# Antibody replacements against 5-formyltetrahydrofolate cyclo-ligase

The target is 5-formyltetrahydrofolate cyclo-ligase.

Target sequence (residues unprefixed): MKAELRKKILQEMKALSQEQKQAMDRALTERFLQHPFYQEAKVIATYLSFPHEFQTQELIERALKDGKKVLIPKTYPKGRMEFVVYDPKQLAKTSFGLLEPQGDLEVVEPSQIDLIHVPGLAFTTEGYRIGYGGGYYDRYLEHFAGHTMSTIHPCQVQEFNLEDHDIPVQEVLIYEGNL

Starting Fv (heavy chain H:, light chain L:, each numbered sequentially): VH: EVQLQQSGPELVKPGASVKMSCKASGYNFAFFFMHWVKQKPGQGLEWIGYIFPKKNIKKYNEKFKGKATLTSDKSSSTAYMELSSLTSEDSAVYYCARGELLDYWGQGTLVTVSA VL: DIVMTQSPATLSVTPGDRVSLSCRASQSWIIVSHWYRQKSHESPRLLIKYYDDLESGIPSRFSGSGSGSDFTLSINSVEPEDVGVYYCQNKQNLGYTFGSGTKLEIK

A model of the two together, with the target as the first chain:
Amino acid sequence: MKAELRKKILQEMKALSQEQKQAMDRALTERFLQHPFYQEAKVIATYLSFPHEFQTQELIERALKDGKKVLIPKTYPKGRMEFVVYDPKQLAKTSFGLLEPQGDLEVVEPSQIDLIHVPGLAFTTEGYRIGYGGGYYDRYLEHFAGHTMSTIHPCQVQEFNLEDHDIPVQEVLIYEGNL
Amino acid sequence: EVQLQQSGPELVKPGASVKMSCKASGYNFAFFFMHWVKQKPGQGLEWIGYIFPKKNIKKYNEKFKGKATLTSDKSSSTAYMELSSLTSEDSAVYYCARGELLDYWGQGTLVTVSA
Amino acid sequence: DIVMTQSPATLSVTPGDRVSLSCRASQSWIIVSHWYRQKSHESPRLLIKYYDDLESGIPSRFSGSGSGSDFTLSINSVEPEDVGVYYCQNKQNLGYTFGSGTKLEIK
């Protein structure tokens, strides 16, 4: 059952030491930045991380330095989301504890986005995901034609049953290293 | 230094099985995918599948499902491949190769299937 | 089912020549490709990752480029030690596929 798997993976992610996590996140950031999907992209959507997730702050900073237009999600009830231009001066915490954009930020349409950096809790090696349960990314990706990529820790690699409308990410970057 | 040491050559009869090994050293075995690749004499490279030892997750090229079985032993840093129901088409050199990038390769195990 | 087609199948050259080896994927969108060289009686060796990123320890006369589903490995001045078979390789979440190979020979 997905709920039990979410609980297990979340515990494993939270059990990583800070040193292990920092090493993994740094290596995954470099692999993301070296990937052709990133290098060719001008407009990149990513996310603002929970503490247990791959930490996106360095990726965001490097993307801005590279001249990329960086987007982050703004969520709405019933699993709907949009991507808006990242502005660190216009963030506030949601009822879920994540930072989210506030105010009338520029919404960027799916057809204008080159690459989406997709979060999740569990991933198959084929790119299917289990997220936090709201269906935000599966719903959004249904009509997205650009590239998708995820950066995950080894504990997030799993096997699980797929649903008919699940949308896989094109590239799952899984940490490999000595820790 | 990273090294992948494969088991020695095998001469086997049709219908038998063979199990070969790939012993890793110089890196954290559990945290890297291990791939297996077939090369028939005078031919190109054919991907068989991989194992991720940390999670014991495996993927096979469809052509090799039912033919190849991948396992690993984290305590000895060794990956294994078993080939079953051998035929002359299985005569080849079999390589193990490390990681998403296949950046280190073993020396190969020659399997010869002869009546 | 991705097919990686390499051309030419065999390339015979003189030392000092500039050569280009082509690899084409059967899909029409951007894919990731890596390059390997296999010398006679040796295991393959990674030369280029992510179609243009030269692996550590590989001579600078090697370079790679790519666009869409078309990839090229170039050697700007071939040396006798470059003899071998060159394979492109695609990796996607669905699996790994090697190209048909290009054999580089010295005349």

Every structure here, and every gain, loss or tie in binding, is computed rather than measured.

## Step 1: L:N93L

L:N93, in CDR-L3, rests against E126 and hydrogen-bonds to the backbone of E126, V169, Q170 and V172. With leucine, predicted binding is much weaker, and the complex cannot be placed reliably. A purely hydrophobic side chain probably suits this cluster of polar backbone groups poorly.

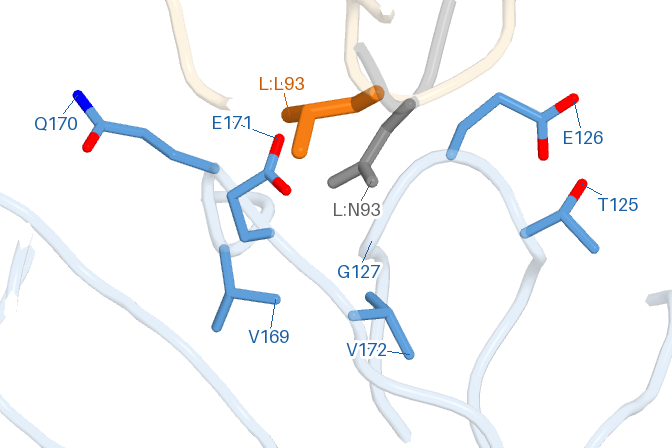
L:N93L overlaid on the earlier pose near E126, V169, Q170 and V172, with the old side chain gray, the new one orange and target residues blue. The close-ups each come from a single predicted structure, whose polar contacts are dashed; the discussion ignores those that don't recur across predictions.

## Step 2: H:F32L

The ring of H:F32, in CDR-H1, lies against E176 and G177. Leucine makes predicted binding far weaker and leaves the pose uncertain. A flat ring may cover this stretch of target loop better than a branched chain can.

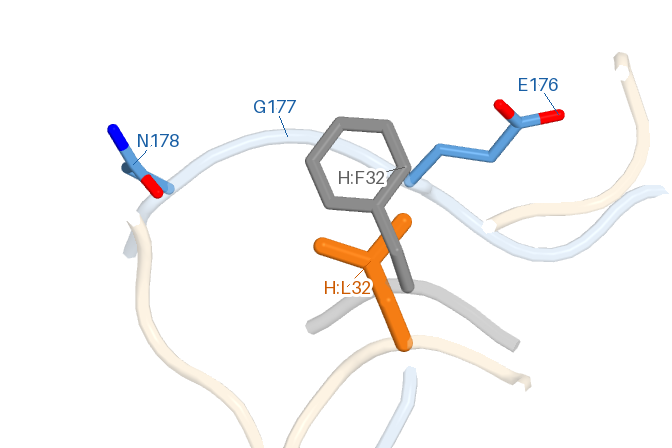
H:F32L with target residues E176, G177 and N178.

## Step 3: H:G99Y

H:G99, in CDR-H3, only grazes E176. Predicted binding becomes much weaker with tyrosine, and no dependable pose emerges. There is probably too little room for a ring.

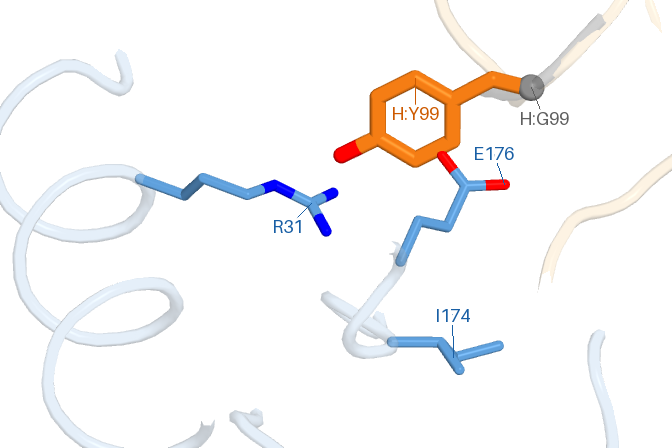
H:G99Y overlaid on the earlier pose near R31, I174 and E176.

## Step 4: L:Y50E + L:K91R

L:Y50, in CDR-L2, sits against P36, while L:K91, in CDR-L3, forms a salt bridge with E171. The pair gives far weaker predicted binding and an unresolved interface. Glutamate removes a ring from the proline, and arginine keeps the charge but changes its geometry. Either could be responsible.

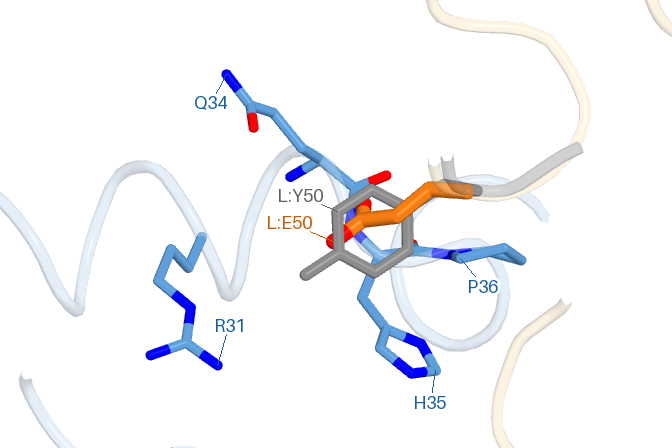
L:Y50E overlaid on the earlier pose near R31, Q34, H35 and P36.

## Step 5: H:F52L

H:F52, in CDR-H2, covers P154 and V157. Predicted binding is much weaker with leucine, and the model settles on no clear arrangement. Hydrophobicity alone seems insufficient, so the patch may need a ring's breadth.

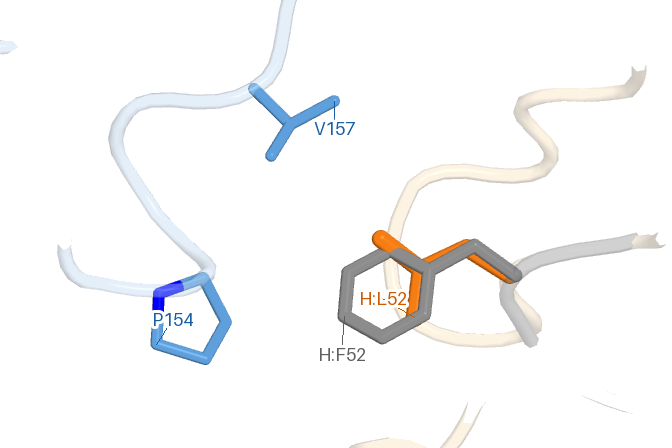
H:F52L with target residues P154 and V157.

## Step 6: H:I57A + L:Y51L

H:I57, in CDR-H2, lies along V157, Q158 and E159. L:Y51, in CDR-L2, touches P36 and hydrogen-bonds to E40. Together the replacements leave predicted binding far weaker, without a trustworthy pose. Both shrink a contacting side chain, and this step cannot separate their effects.

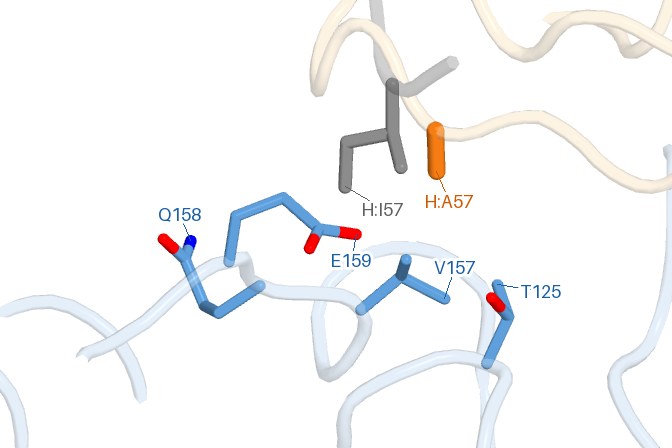
H:I57A with target residues T125, V157, Q158 and E159.

## Step 7: H:G99Q

Glutamine takes the place of the glycine that brushes E176. Predicted binding is much weaker, and the docking is uncertain. Glutamine is more flexible than tyrosine and could donate a hydrogen bond, so size looks like their shared problem.

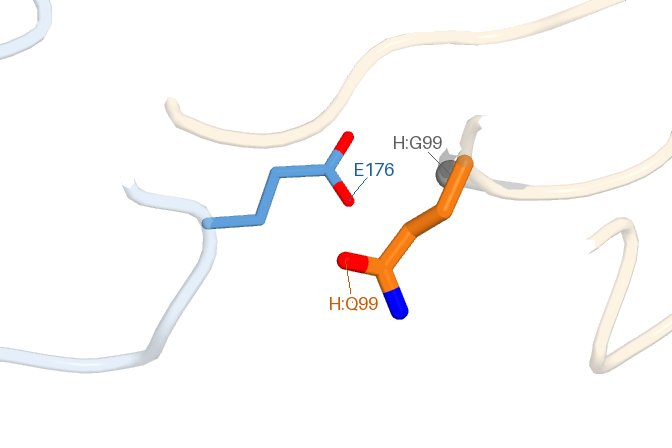
H:G99Q overlaid on the earlier pose near E176.

## Step 8: H:G99S

The same glycine at the edge of E176 becomes serine. Predicted binding is essentially unchanged. H:S99 hydrogen-bonds to E176, while H:F31 loses contact with Y175. A small side chain apparently fits but brings no net benefit, and the starting sequence remains the best design so far.

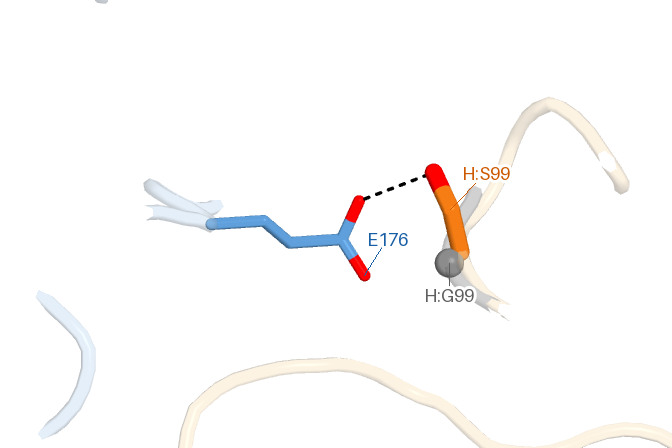
H:G99S with target residue E176.

## Step 9: H:F33L

H:F33, in CDR-H1, contacts T125, I174 and E176, and its backbone hydrogen-bonds to E176. Leucine leaves predicted binding far weaker, with no reliable pose. The backbone bond remains chemically possible, which points to lost ring packing as the cause.

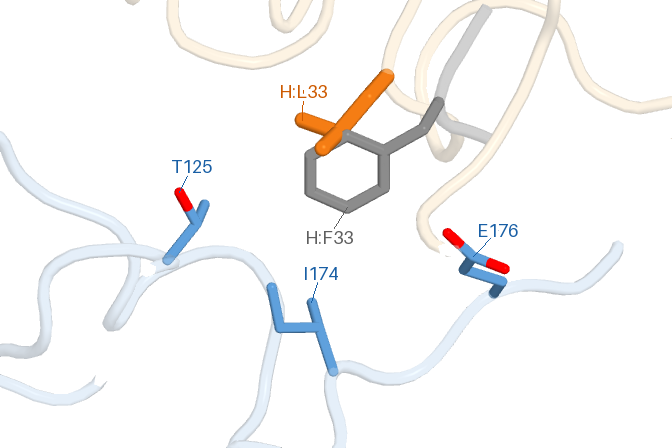
H:F33L with target residues T125, I174 and E176.

## Step 10: H:G99N + L:I30T

H:G99 scarcely reaches E176, and L:I30, in CDR-L1, has no consistent target contact. Predicted binding is much weaker for the pair, and the interface is poorly defined. Crowding by asparagine would match the other results at H:99, but a contribution from threonine cannot be excluded.

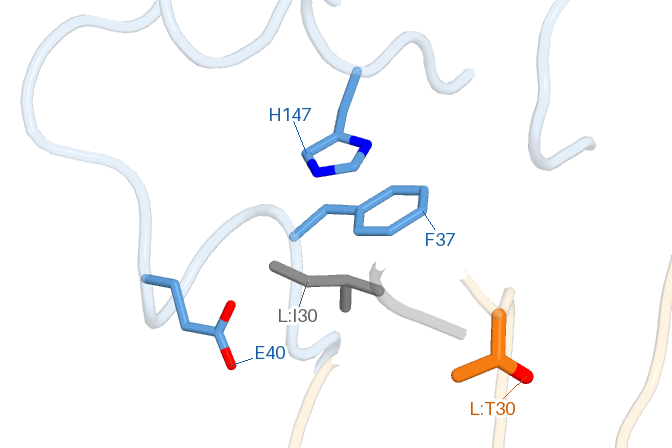
L:I30T overlaid on the earlier pose near F37, E40 and H147.

## Step 11: H:N28D + H:F32L

H:N28, in CDR-H1, rests on N178 and hydrogen-bonds to it through the backbone. H:F32 covers E176 and G177. Predicted binding comes out far weaker, with the pose in doubt. H:F32L does this by itself, so the aspartate's own effect is unknown.

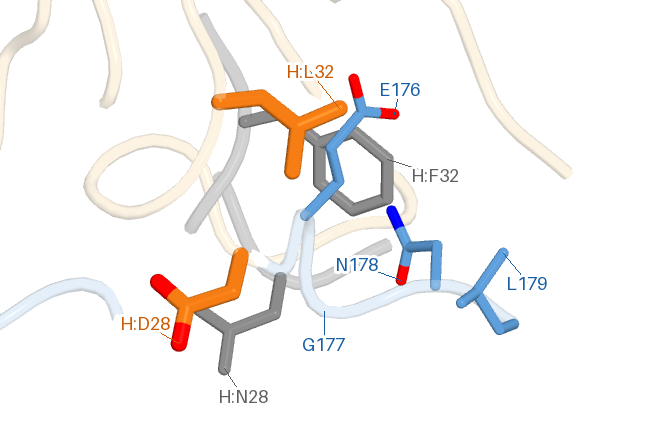
H:N28D + H:F32L with target residues E176 through L179.

## Step 12: L:N93R

Arginine replaces the asparagine that bonds to the backbone of E126, V169, Q170 and V172. Predicted binding is stronger, making this the best design so far.

L:R93 lies against E126 and P168, without the old hydrogen bonds. Elsewhere, H:F52 reaches I174, and H:E100 moves near the like-charged E171. Since both leucine and arginine give up the asparagine's network, its loss alone cannot explain step 1. Arginine's long chain and positive tip may suit these acidic surroundings, although no salt bridge from it appears.

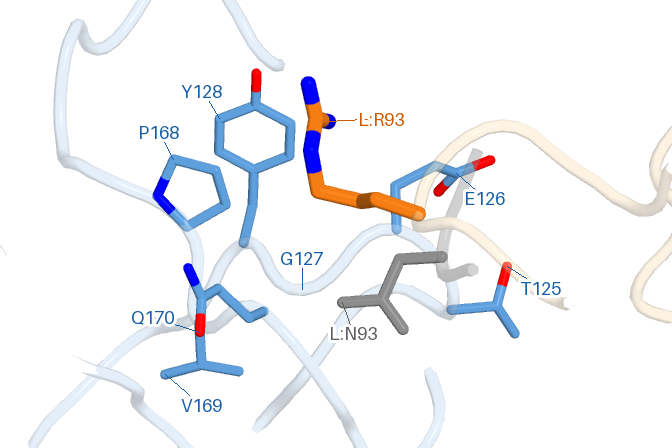
L:N93R with target residues E126, P168, V169 and Q170.

## Step 13: H:K55V

In the best design so far, CDR-H2 residue H:K55 touches only V157, without its starting bonds to E12 and the C155 backbone. Valine gives stronger predicted binding and is carried forward with L:N93R.

H:V55 contacts both P154 and V157. H:F31 gains contact with M24 and a backbone hydrogen bond to G177, while H:F33 leaves T125. A compact hydrophobic residue probably matches this nonpolar patch better than an unpaired charge.

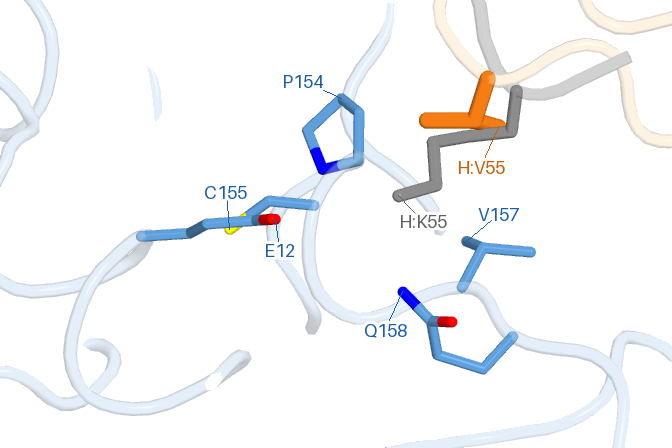
H:K55V with target residues E12, P154, C155 and V157.

## Step 14: H:F32S

H:F32 still lies over E176 and G177. With serine, predicted binding is much weaker. H:S32 only skims E176, and H:N28 loses its hold on N178 and the L179 backbone. New contacts from H:F52 to V157 and L:Y50 to R31 do not compensate. Alongside the leucine result, this suggests that the ring helps seat CDR-H1 against the target's tail.

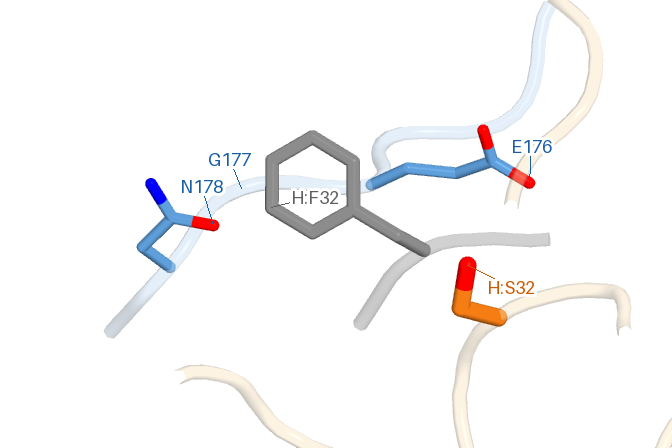
H:F32S with target residues E176, G177 and N178.

## Step 15: L:Y51L

L:Y51 rests on P36 and hydrogen-bonds to E40. Changing it alone to leucine makes predicted binding far weaker. L:L51 keeps no lasting target contact, probably because it lacks both the ring's reach and the hydroxyl. This replacement could account for step 6, leaving the effect of H:I57A open.

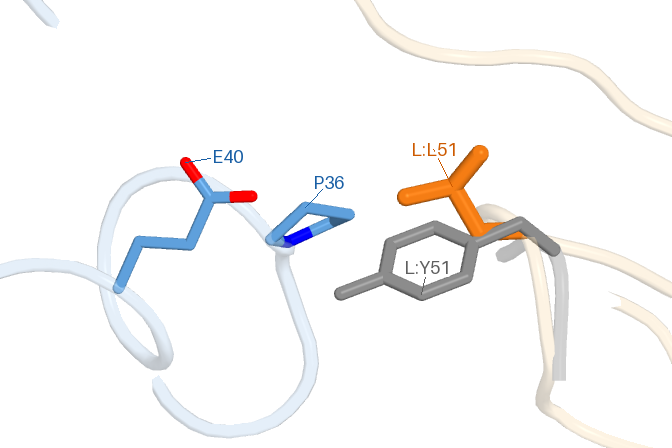
L:Y51L with target residues P36 and E40.

## Step 16: H:F52Y + L:L94R

H:F52 now contacts P154 and I174, while L:L94, in CDR-L3, has no regular target partner. Predicted binding is stronger, and both replacements join the best design so far.

H:Y52 keeps the ring contacts and adds a hydrogen bond to the Y175 backbone. L:R94 also stays clear of the target, and H:F31 loses its backbone bond to G177. The new hydroxyl is a plausible explanation, but neither replacement is tested alone.

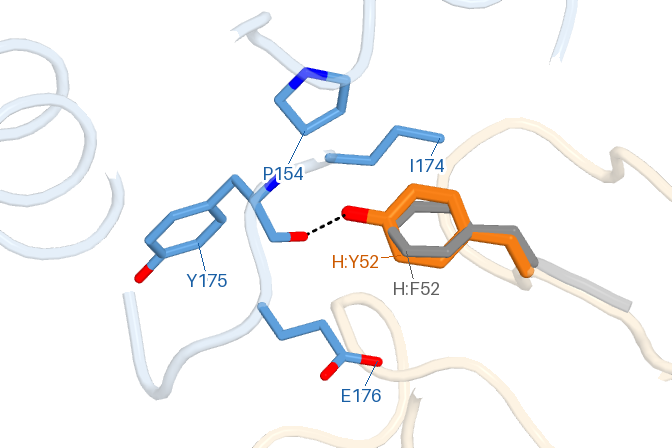
H:F52Y with target residues P154, I174, Y175 and E176.

## Step 17: H:F31L

H:F31, in CDR-H1, nestles among M24, P154, Y175 and L179. Leucine results in much weaker predicted binding. H:L31 retains only P154 and L179, H:N28 loses its packing against N178 and its bond to L179, and H:Y52 shifts from P154 to V157. H:K54 reaches P154 and H:I57 reaches T125, but the smaller side chain apparently underfills the hydrophobic site.

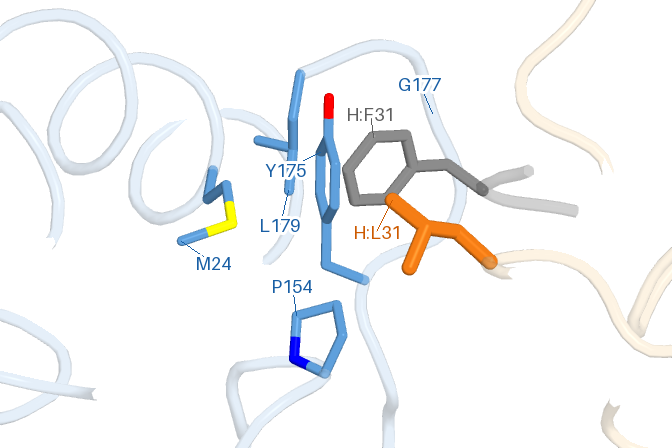
H:F31L with target residues M24, P154, Y175 and L179.

## Final design: H:F52Y + H:K55V + L:N93R + L:L94R

The best design overall comes from step 16. Its predicted binding is much stronger than the starting design's, and its interface is modelled with confidence.

Final sequence: VH: EVQLQQSGPELVKPGASVKMSCKASGYNFAFFFMHWVKQKPGQGLEWIGYIYPKVNIKKYNEKFKGKATLTSDKSSSTAYMELSSLTSEDSAVYYCARGELLDYWGQGTLVTVSA VL: DIVMTQSPATLSVTPGDRVSLSCRASQSWIIVSHWYRQKSHESPRLLIKYYDDLESGIPSRFSGSGSGSDFTLSINSVEPEDVGVYYCQNKQRRGYTFGSGTKLEIK

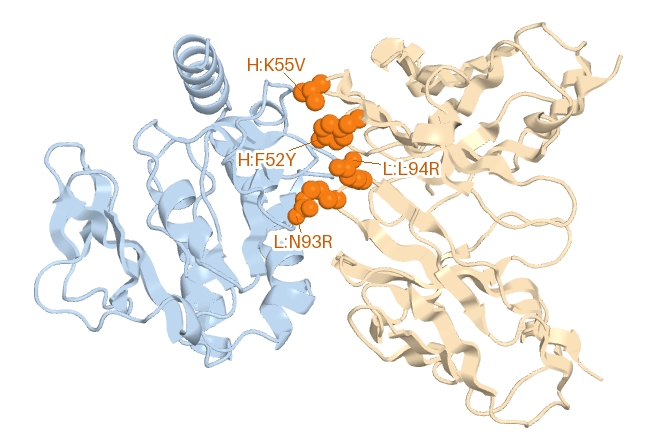
The whole final complex, with the target pale blue, the binder pale orange and the side chains that differ from the start as orange spheres.

## What this target wants from a binder

The predictions favor aromatic rings around the target's C-terminal stretch and the nearby P154. H:F31 fills the site formed by M24, P154, Y175 and L179, H:F32 covers E176 and G177, and H:F33 meets I174 and E176. H:52 needs a ring too, with tyrosine able to bond to the Y175 backbone. Beside it, H:55 is best as a small hydrophobic residue against P154.

On the light chain, the models favor tyrosine at L:51, which joins L:Y50 on P36. They prefer arginine at L:93, where it finally contacts E126 and P168 and hydrogen-bonds to the E126 backbone. Salt bridges from H:K59 to E126, H:E100 to R31 and L:K91 to E171 complete the interface, though none is tested in isolation.

The predictions argue against leucine at H:31, H:32, H:33, H:52, L:51 or L:93, against serine at H:32, and against side chains larger than serine at H:99.